# Designing a nanobody against muconolactone Delta-isomerase

Target, muconolactone Delta-isomerase: MLFQVRMDVHLPVSMPTDQANQIKSVEKAYSQELQRQGKWRHIWRITGQYSNISIFDVESNEELHTILQGLPLYPYMKIEVMALNRHPSSVRDDDS

Starting nanobody, numbered sequentially: EVQLVESGGGVVQPGGSLRLSCAASGFTVSTSGMYWYRQAAGIERELIASIMRDGMTIYVDSVKGRFTISRDNSENTMYLQMNSLRAEDTGLYYCARLSPPSSRREPLYLYWGQGTLVTVSS

A model of the two together, with the target as the first chain:
Amino acid sequence: MLFQVRMDVHLPVSMPTDQANQIKSVEKAYSQELQRQGKWRHIWRITGQYSNISIFDVESNEELHTILQGLPLYPYMKIEVMALNRHPSSVRDDDS
Amino acid sequence: EVQLVESGGGVVQPGGSLRLSCAASGFTVSTSGMYWYRQAAGIERELIASIMRDGMTIYVDSVKGRFTISRDNSENTMYLQMNSLRAEDTGLYYCARLSPPSSRREPLYLYWGQGTLVTVSS
Repeated sequence: MLFQVRMDVHLPVSMPTDQANQIKSVEKAYSQELQRQGKWRHIWRITGQYSNISIFDVESNEELHTILQGLPLYPYMKIEVMALNRHPSSVRDDDS
Repeated sequence: EVQLVESGGGVVQPGGSLRLSCAASGFTVSTSGMYWYRQAAGIERELIASIMRDGMTIYVDSVKGRFTISRDNSENTMYLQMNSLRAEDTGLYYCARLSPPSSRREPLYLYWGQGTLVTVSS
């Protein structure tokens, strides 16, 4: 099942830089492993913002929710989810 | 109060195995991301293994296939099984836990144990 996810990240201004960098490193490793597993199909930087547009390929909305809650920075994220279907005009195999 | 106590370090020959333990109190090990770091002399601590809240495990390339992170909810303990140990694995091993924030405006923190020493002598 395909989902588009927008994540907007708002770190507290009081978070020390070293601490933020340690947590970002953990989150990067988590995201990269899910990408290697094929569950996190795409991730793009939203230009000019600490935000991303991502495409997930997971078995259920419960799996997606579990993955999102596993993000170390989840408490600081505003998350928007859109369920996707293949469009009948699509010609690309990876639009499924 | 959150506490993490590492144990199981020691001296081992190259090719040997050790199992490190991280006994937790003040939280349940299955409810947060937990991590193993190591620090060799004169080097910053490096993240080597992660177990996420959902149970997914992540390893750096230098330990992948040799080390296994796990946790046991009944003992409230995280483990690191280290196989095929090498001299470069010598160092102080720390477990860490990511705190939940009490509000969106408060920073997250990593809680650390005191560390356990692993020496791989050739």

All structures and outcomes here are computed predictions, untested by experiment.

## The CDR2 and CDR3 surfaces

The first candidate, Met56Leu + Pro107Leu + Leu108Val, is predicted to favor complex formation and becomes the best design so far. In CDR2, Leu56 stays against the target's helical Tyr30 but trades Leu34 for Glu33. In CDR3, Leu107 reaches target Pro12 as well as Met15. Val108 gives up target Gln19 and Ile23, gains Pro75 and keeps its backbone hydrogen bond to Tyr76. Nonpolar fit may improve, but no single edit can take the credit.

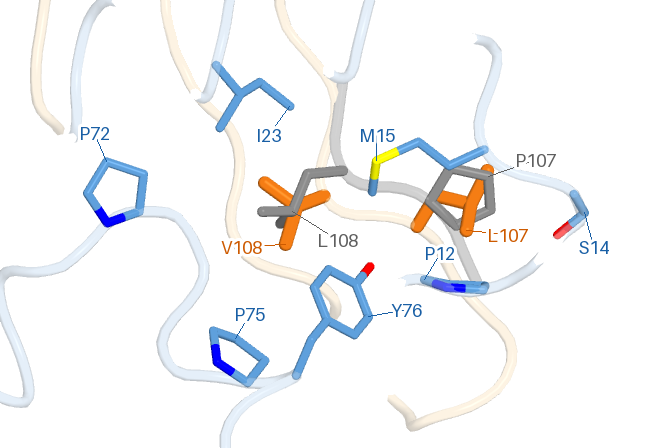
Leu108Val and Pro107Leu (old side chains gray, new orange) near target Pro12, Met15, Pro75 and Tyr76 (blue). Each close-up shows one of several predicted models, with close polar atoms joined by dashes; only those that persist from model to model count as bonds in the text.

With Asp54Phe + Thr57Leu + Pro100Gln + Arg105Leu, predicted binding appears essentially unaffected, so the edits are dropped. Phe54 meets target Tyr30 and Thr66, where aspartate had no lasting partner. Leu57 only grazes target Glu33, and Gln100 and Leu105 remain unengaged. Lost contacts from binder Tyr37 and Leu47 may offset the gain.

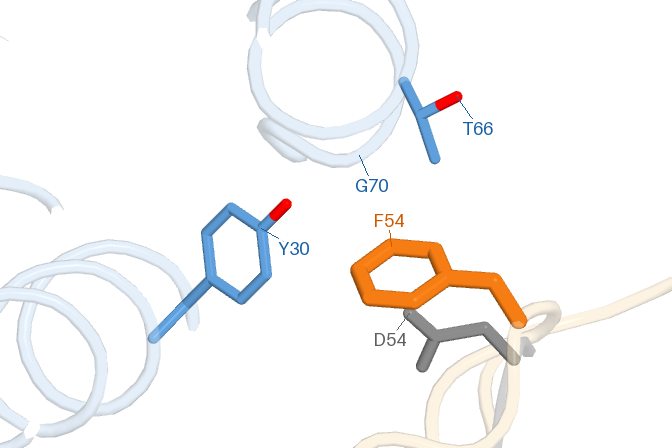
Asp54Phe beside target Tyr30, Thr66 and Gly70.

The expectation is that Asp54Phe + Pro100Gln + Arg105Leu greatly weakens binding, and it is discarded. The nanobody shifts, placing Phe54 against target His65, Thr66 and Gln69. Only Thr57Leu separates this candidate from the previous one, so leucine there apparently steadies this combination.

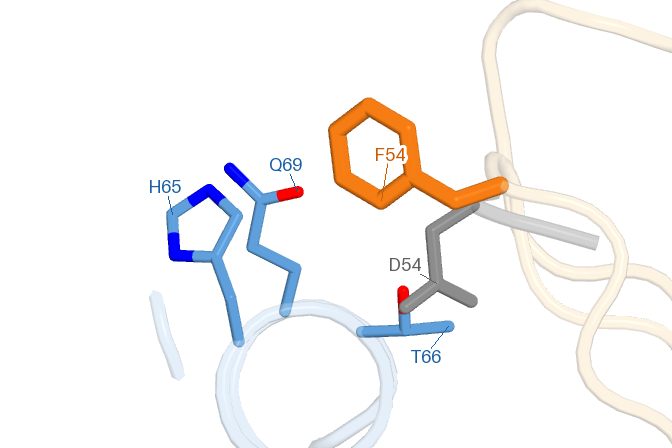
Asp54Phe near target His65, Thr66 and Gln69, with the old binder overlaid on the new pose.

Pro100Gln alone probably disfavors complex formation in the model and is not kept. Neither side chain holds the target, but binder Pro101 leaves target Pro75 and binder Leu107 leaves target Met15. Removing a rigid proline may loosen CDR3.

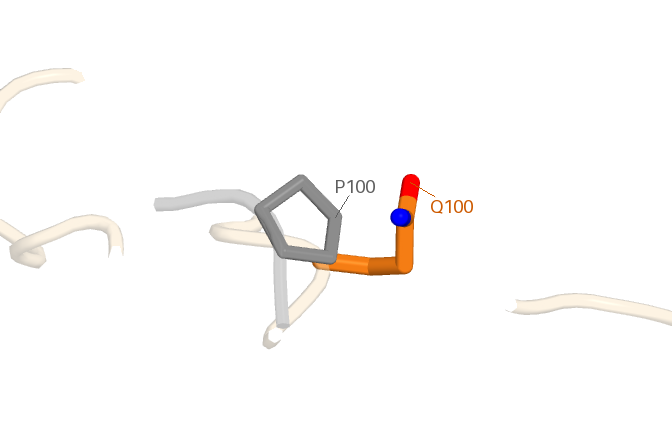
Pro100Gln in the binder.

In the presence of Glu106Asp + Leu107Glu + Val108Ala, modelled binding appears diminished, and the edits are set aside. Asp106, like glutamate, only brushes target Tyr76. Glu107 exchanges target Met15 for a hydrogen bond to Ser14, while Ala108 no longer reaches target Pro75. The new polar contacts seem not to repay the lost nonpolar ones.

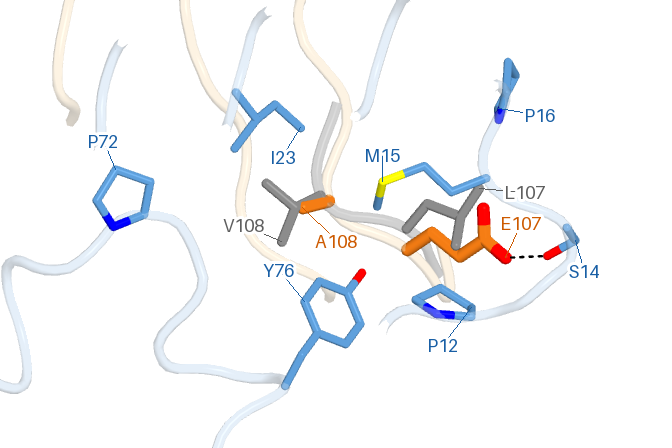
Leu107Glu and Val108Ala near target Pro12, Ser14, Met15 and Tyr76.

Tyr35Met + Ile58Arg + Val108Leu is expected to weaken binding sharply and is rejected. In the best design so far, Tyr35 of CDR1 rests on target Val26, and Ile58 lies against target Ala29, Tyr30 and Glu33. Replacing them may spoil the fit along this helix, but the new complex is too uncertain to interpret.

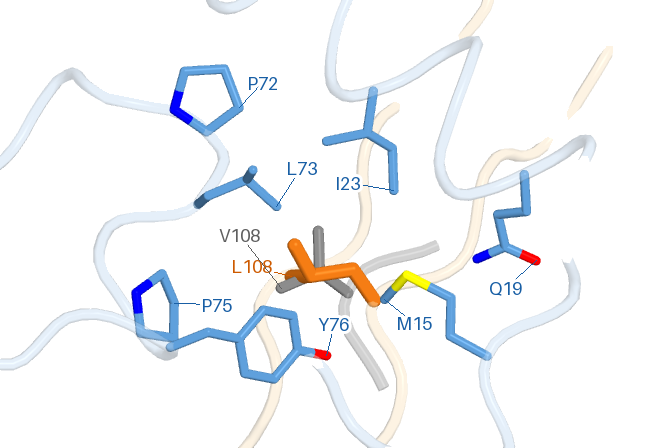
Val108Leu with target Ile23, Pro75 and Tyr76.

Leu107Val likely leaves predicted complex formation about the same, so leucine stays. The shorter valine touches target Pro75 instead of Pro12 and Met15, while binder Val108 regains target Gln19 and Ile23. The loop seems to accommodate either nonpolar residue.

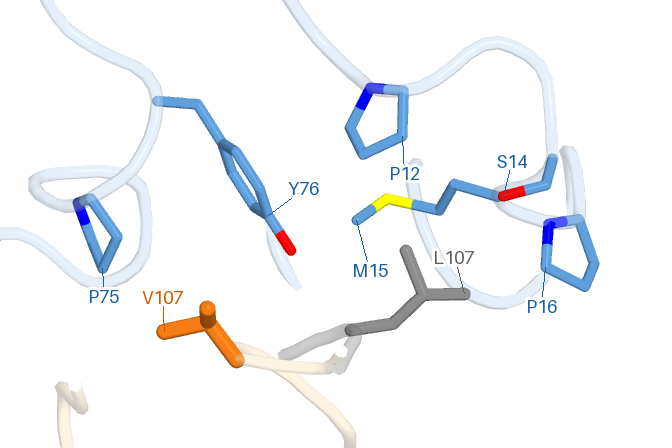
Leu107Val among target Pro12, Met15 and Pro75.

With Ile58Met + Val108Tyr + Leu110Tyr, computed binding appears greatly diminished, and the candidate is dropped. Val108 had fitted against target Pro75 and Tyr76, and Leu110 against target Gln22 and Ile23. Aromatic rings may crowd these sites, although no reliable arrangement emerges to test that idea.

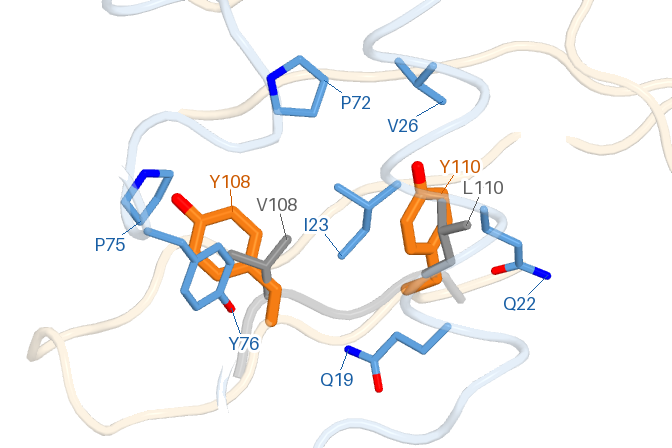
Val108Tyr and Leu110Tyr with target Gln22, Ile23, Pro75 and Tyr76.

## Around the target's Leu71–Tyr76 loop and Tyr30

The prediction is that Asp54Phe + Ser99Val + Pro100Gln + Arg105Leu strengthens binding, making it the best design so far. None of the replaced residues held the target steadily. Now Phe54 lies against target Tyr30 and Thr66, and the Gln100 side chain hydrogen-bonds to the backbone of target Leu71 and Pro72. Val99 and Leu105 make no lasting contact.

The same candidate without Ser99Val fares far worse, so valine is decisive in this combination. Its branched side chain may restrict CDR3 to a shape that presents Gln100 to the target.

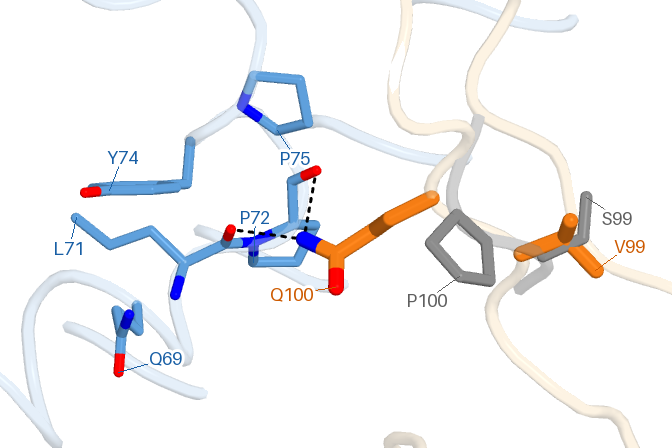
Pro100Gln and Ser99Val near target Leu71, Pro72 and Pro75.

Ile58Tyr + Glu106Ser + Val108Asn is predicted to strongly disfavor complex formation and is discarded. Glu106 and Val108 had made backbone hydrogen bonds to target Tyr76, but the edited binder cannot be placed reliably. Polar asparagine may suit the nonpolar surroundings of Val108 poorly, or Tyr58 may crowd the target helix.

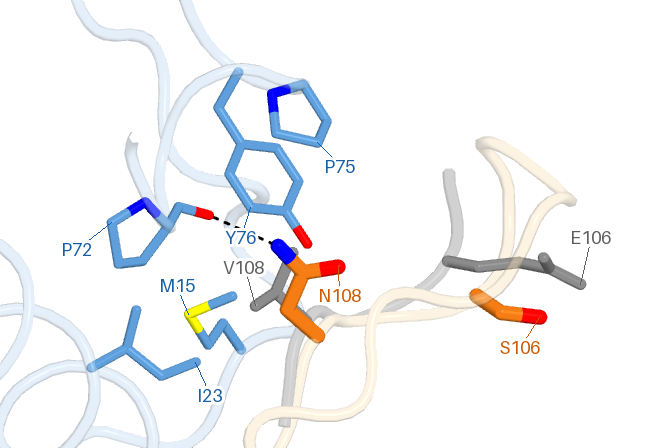
Val108Asn and Glu106Ser with target Ile23, Pro75 and Tyr76.

In the presence of Tyr35Val + Leu56Trp + Leu107Tyr + Val108Ile, predicted binding appears much diminished, and none is kept. Val35 still touches target Val26. Trp56 extends to target Gln37, Lys39 and Ile67, Tyr107 hydrogen-bonds to target Ser14, and Ile108 adds target Leu73. However, binder Phe54 leaves target Tyr30, and binder Gln100 loses its hydrogen bonds. Larger side chains may gain contacts by displacing more useful ones.

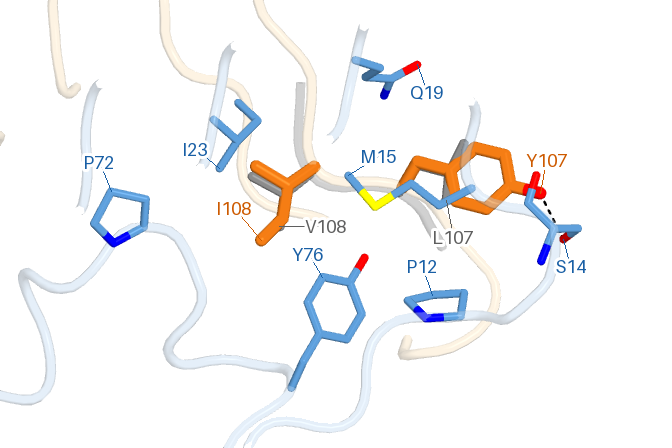
Val108Ile and Leu107Tyr near target Ser14, Met15, Ile23 and Tyr76.

Val108Leu alone is expected to weaken binding, so valine stays. Leucine preserves the backbone bonds to target Gln19 and Tyr76 but trades Ile23 for Leu73. Binder Gln100 and Glu106 lose their hydrogen bonds to the target loop, suggesting that the longer side chain seats CDR3 less well.

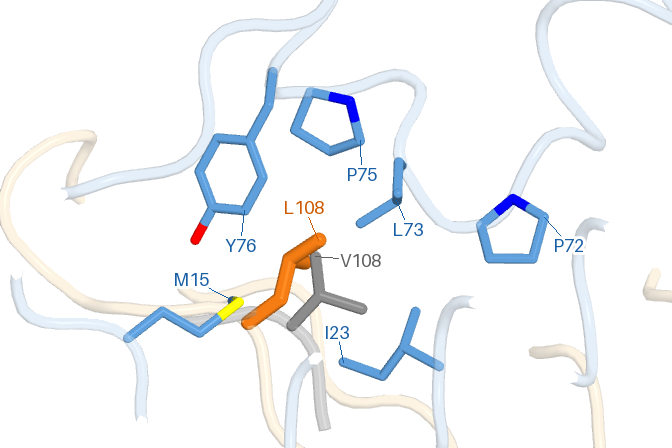
Val108Leu among target Ile23, Leu73, Pro75 and Tyr76.

Leu56Ile + Gln100Pro + Ser103Asn + Arg104Pro heavily disfavors modelled complex formation and is rejected. Ile56 keeps target Tyr30 but loses Leu34, and Pro100 cannot supply glutamine's hydrogen bonds. Binder positions 103 and 104 have little or no contact before or after. The losses at 56 and 100 are plausible causes, though neither is isolated.

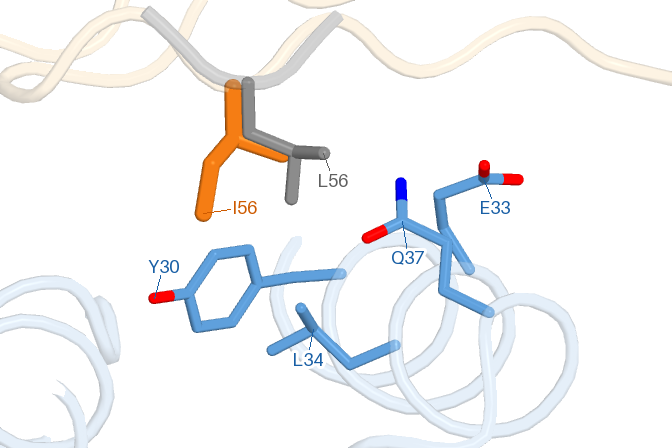
Leu56Ile beside target Tyr30, Glu33 and Leu34.

With Phe54Asn + Leu56Met + Val108Pro + Tyr109Lys, computed binding appears diminished, and the edits are dropped. Met56 retains target Tyr30 and Leu34, and position 109 remains peripheral. Asn54, however, loses the ring's contacts with target Tyr30 and Thr66. Pro108, lacking a backbone NH, also loses the hydrogen bond to target Tyr76. Either loss could matter.

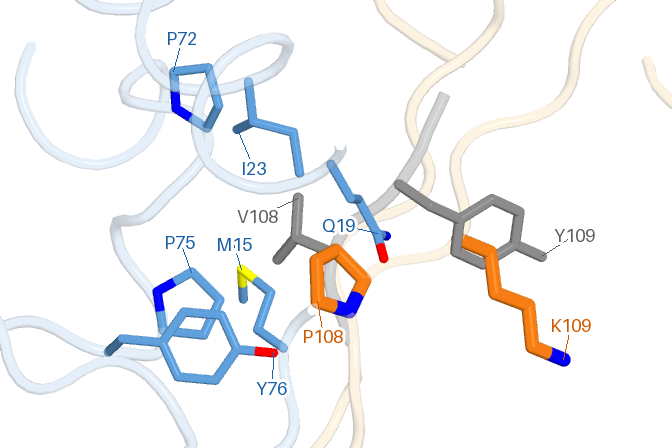
Val108Pro and Tyr109Lys near target Gln19, Ile23 and Tyr76.

## CDR1 and the neighboring loops

The expectation is that Gly33Ser strengthens binding, and it joins the best design so far. Neither residue contacts the target steadily. Binder Arg53 settles against target Gln69 while binder Leu110 leaves target Gln22. Serine may stiffen CDR1, but the contacts do not clearly explain the gain.

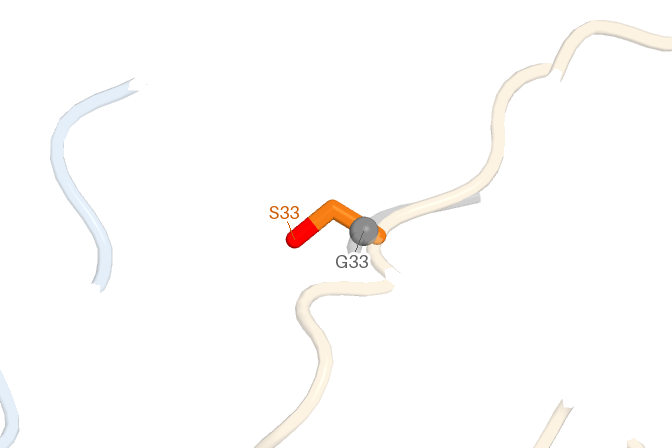
Gly33Ser in the binder.

Thr57Ile + Arg104Gly + Val108Pro likely disfavors predicted complex formation and is not kept. Ile57 loses a glancing contact with target Glu33, and Gly104 only skims target Tyr76, where arginine had rested. Pro108 again lacks the hydrogen bond to Tyr76, consistent with that bond helping to anchor CDR3.

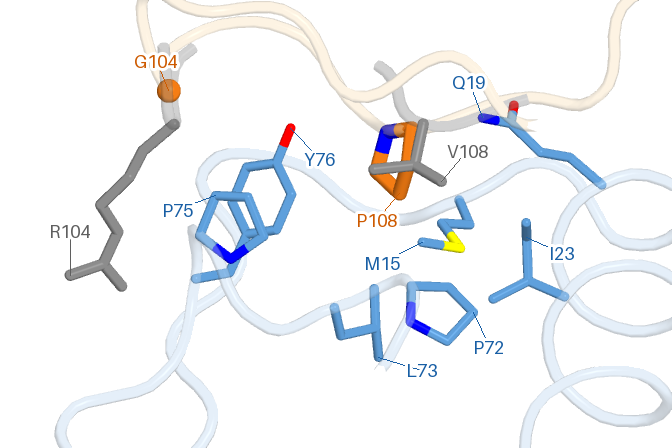
Val108Pro and Arg104Gly near target Met15, Gln19 and Tyr76.

## The whole interface

The best design overall carries Gly33Ser + Asp54Phe + Met56Leu + Ser99Val + Pro100Gln + Arg105Leu + Pro107Leu + Leu108Val and is predicted to bind far better than the start.

Its sequence: EVQLVESGGGVVQPGGSLRLSCAASGFTVSTSSMYWYRQAAGIERELIASIMRFGLTIYVDSVKGRFTISRDNSENTMYLQMNSLRAEDTGLYYCARLVQPSSRLELVYLYWGQGTLVTVSS

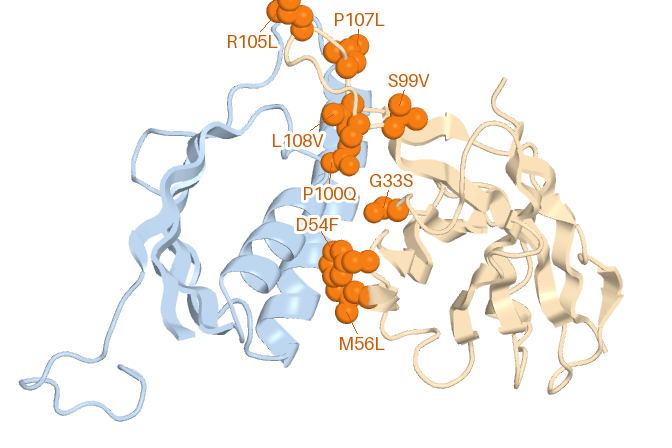
The final complex, with the target pale blue, the binder pale orange and changed side chains as orange spheres.

Along the target's helices, the predictions favor nonpolar and aromatic cover: binder Tyr35 on Val26, and binder Met52, Phe54, Leu56 and Ile58 around Tyr30. At the target's loops, they favor an aliphatic residue at binder position 107 and a compact valine at 108, its backbone bonded to target Gln19 and Tyr76. Binder Gln100 bonds to the target backbone only when Val99 accompanies it, and Ser33 also helps without direct contact.

The predictions argue against leucine at 108 and, less certainly because other edits accompany them, against proline, polar or aromatic residues there and replacements of Tyr35 or Ile58. Added bulk is best avoided when it costs the hydrogen bonds between CDR3 and the target.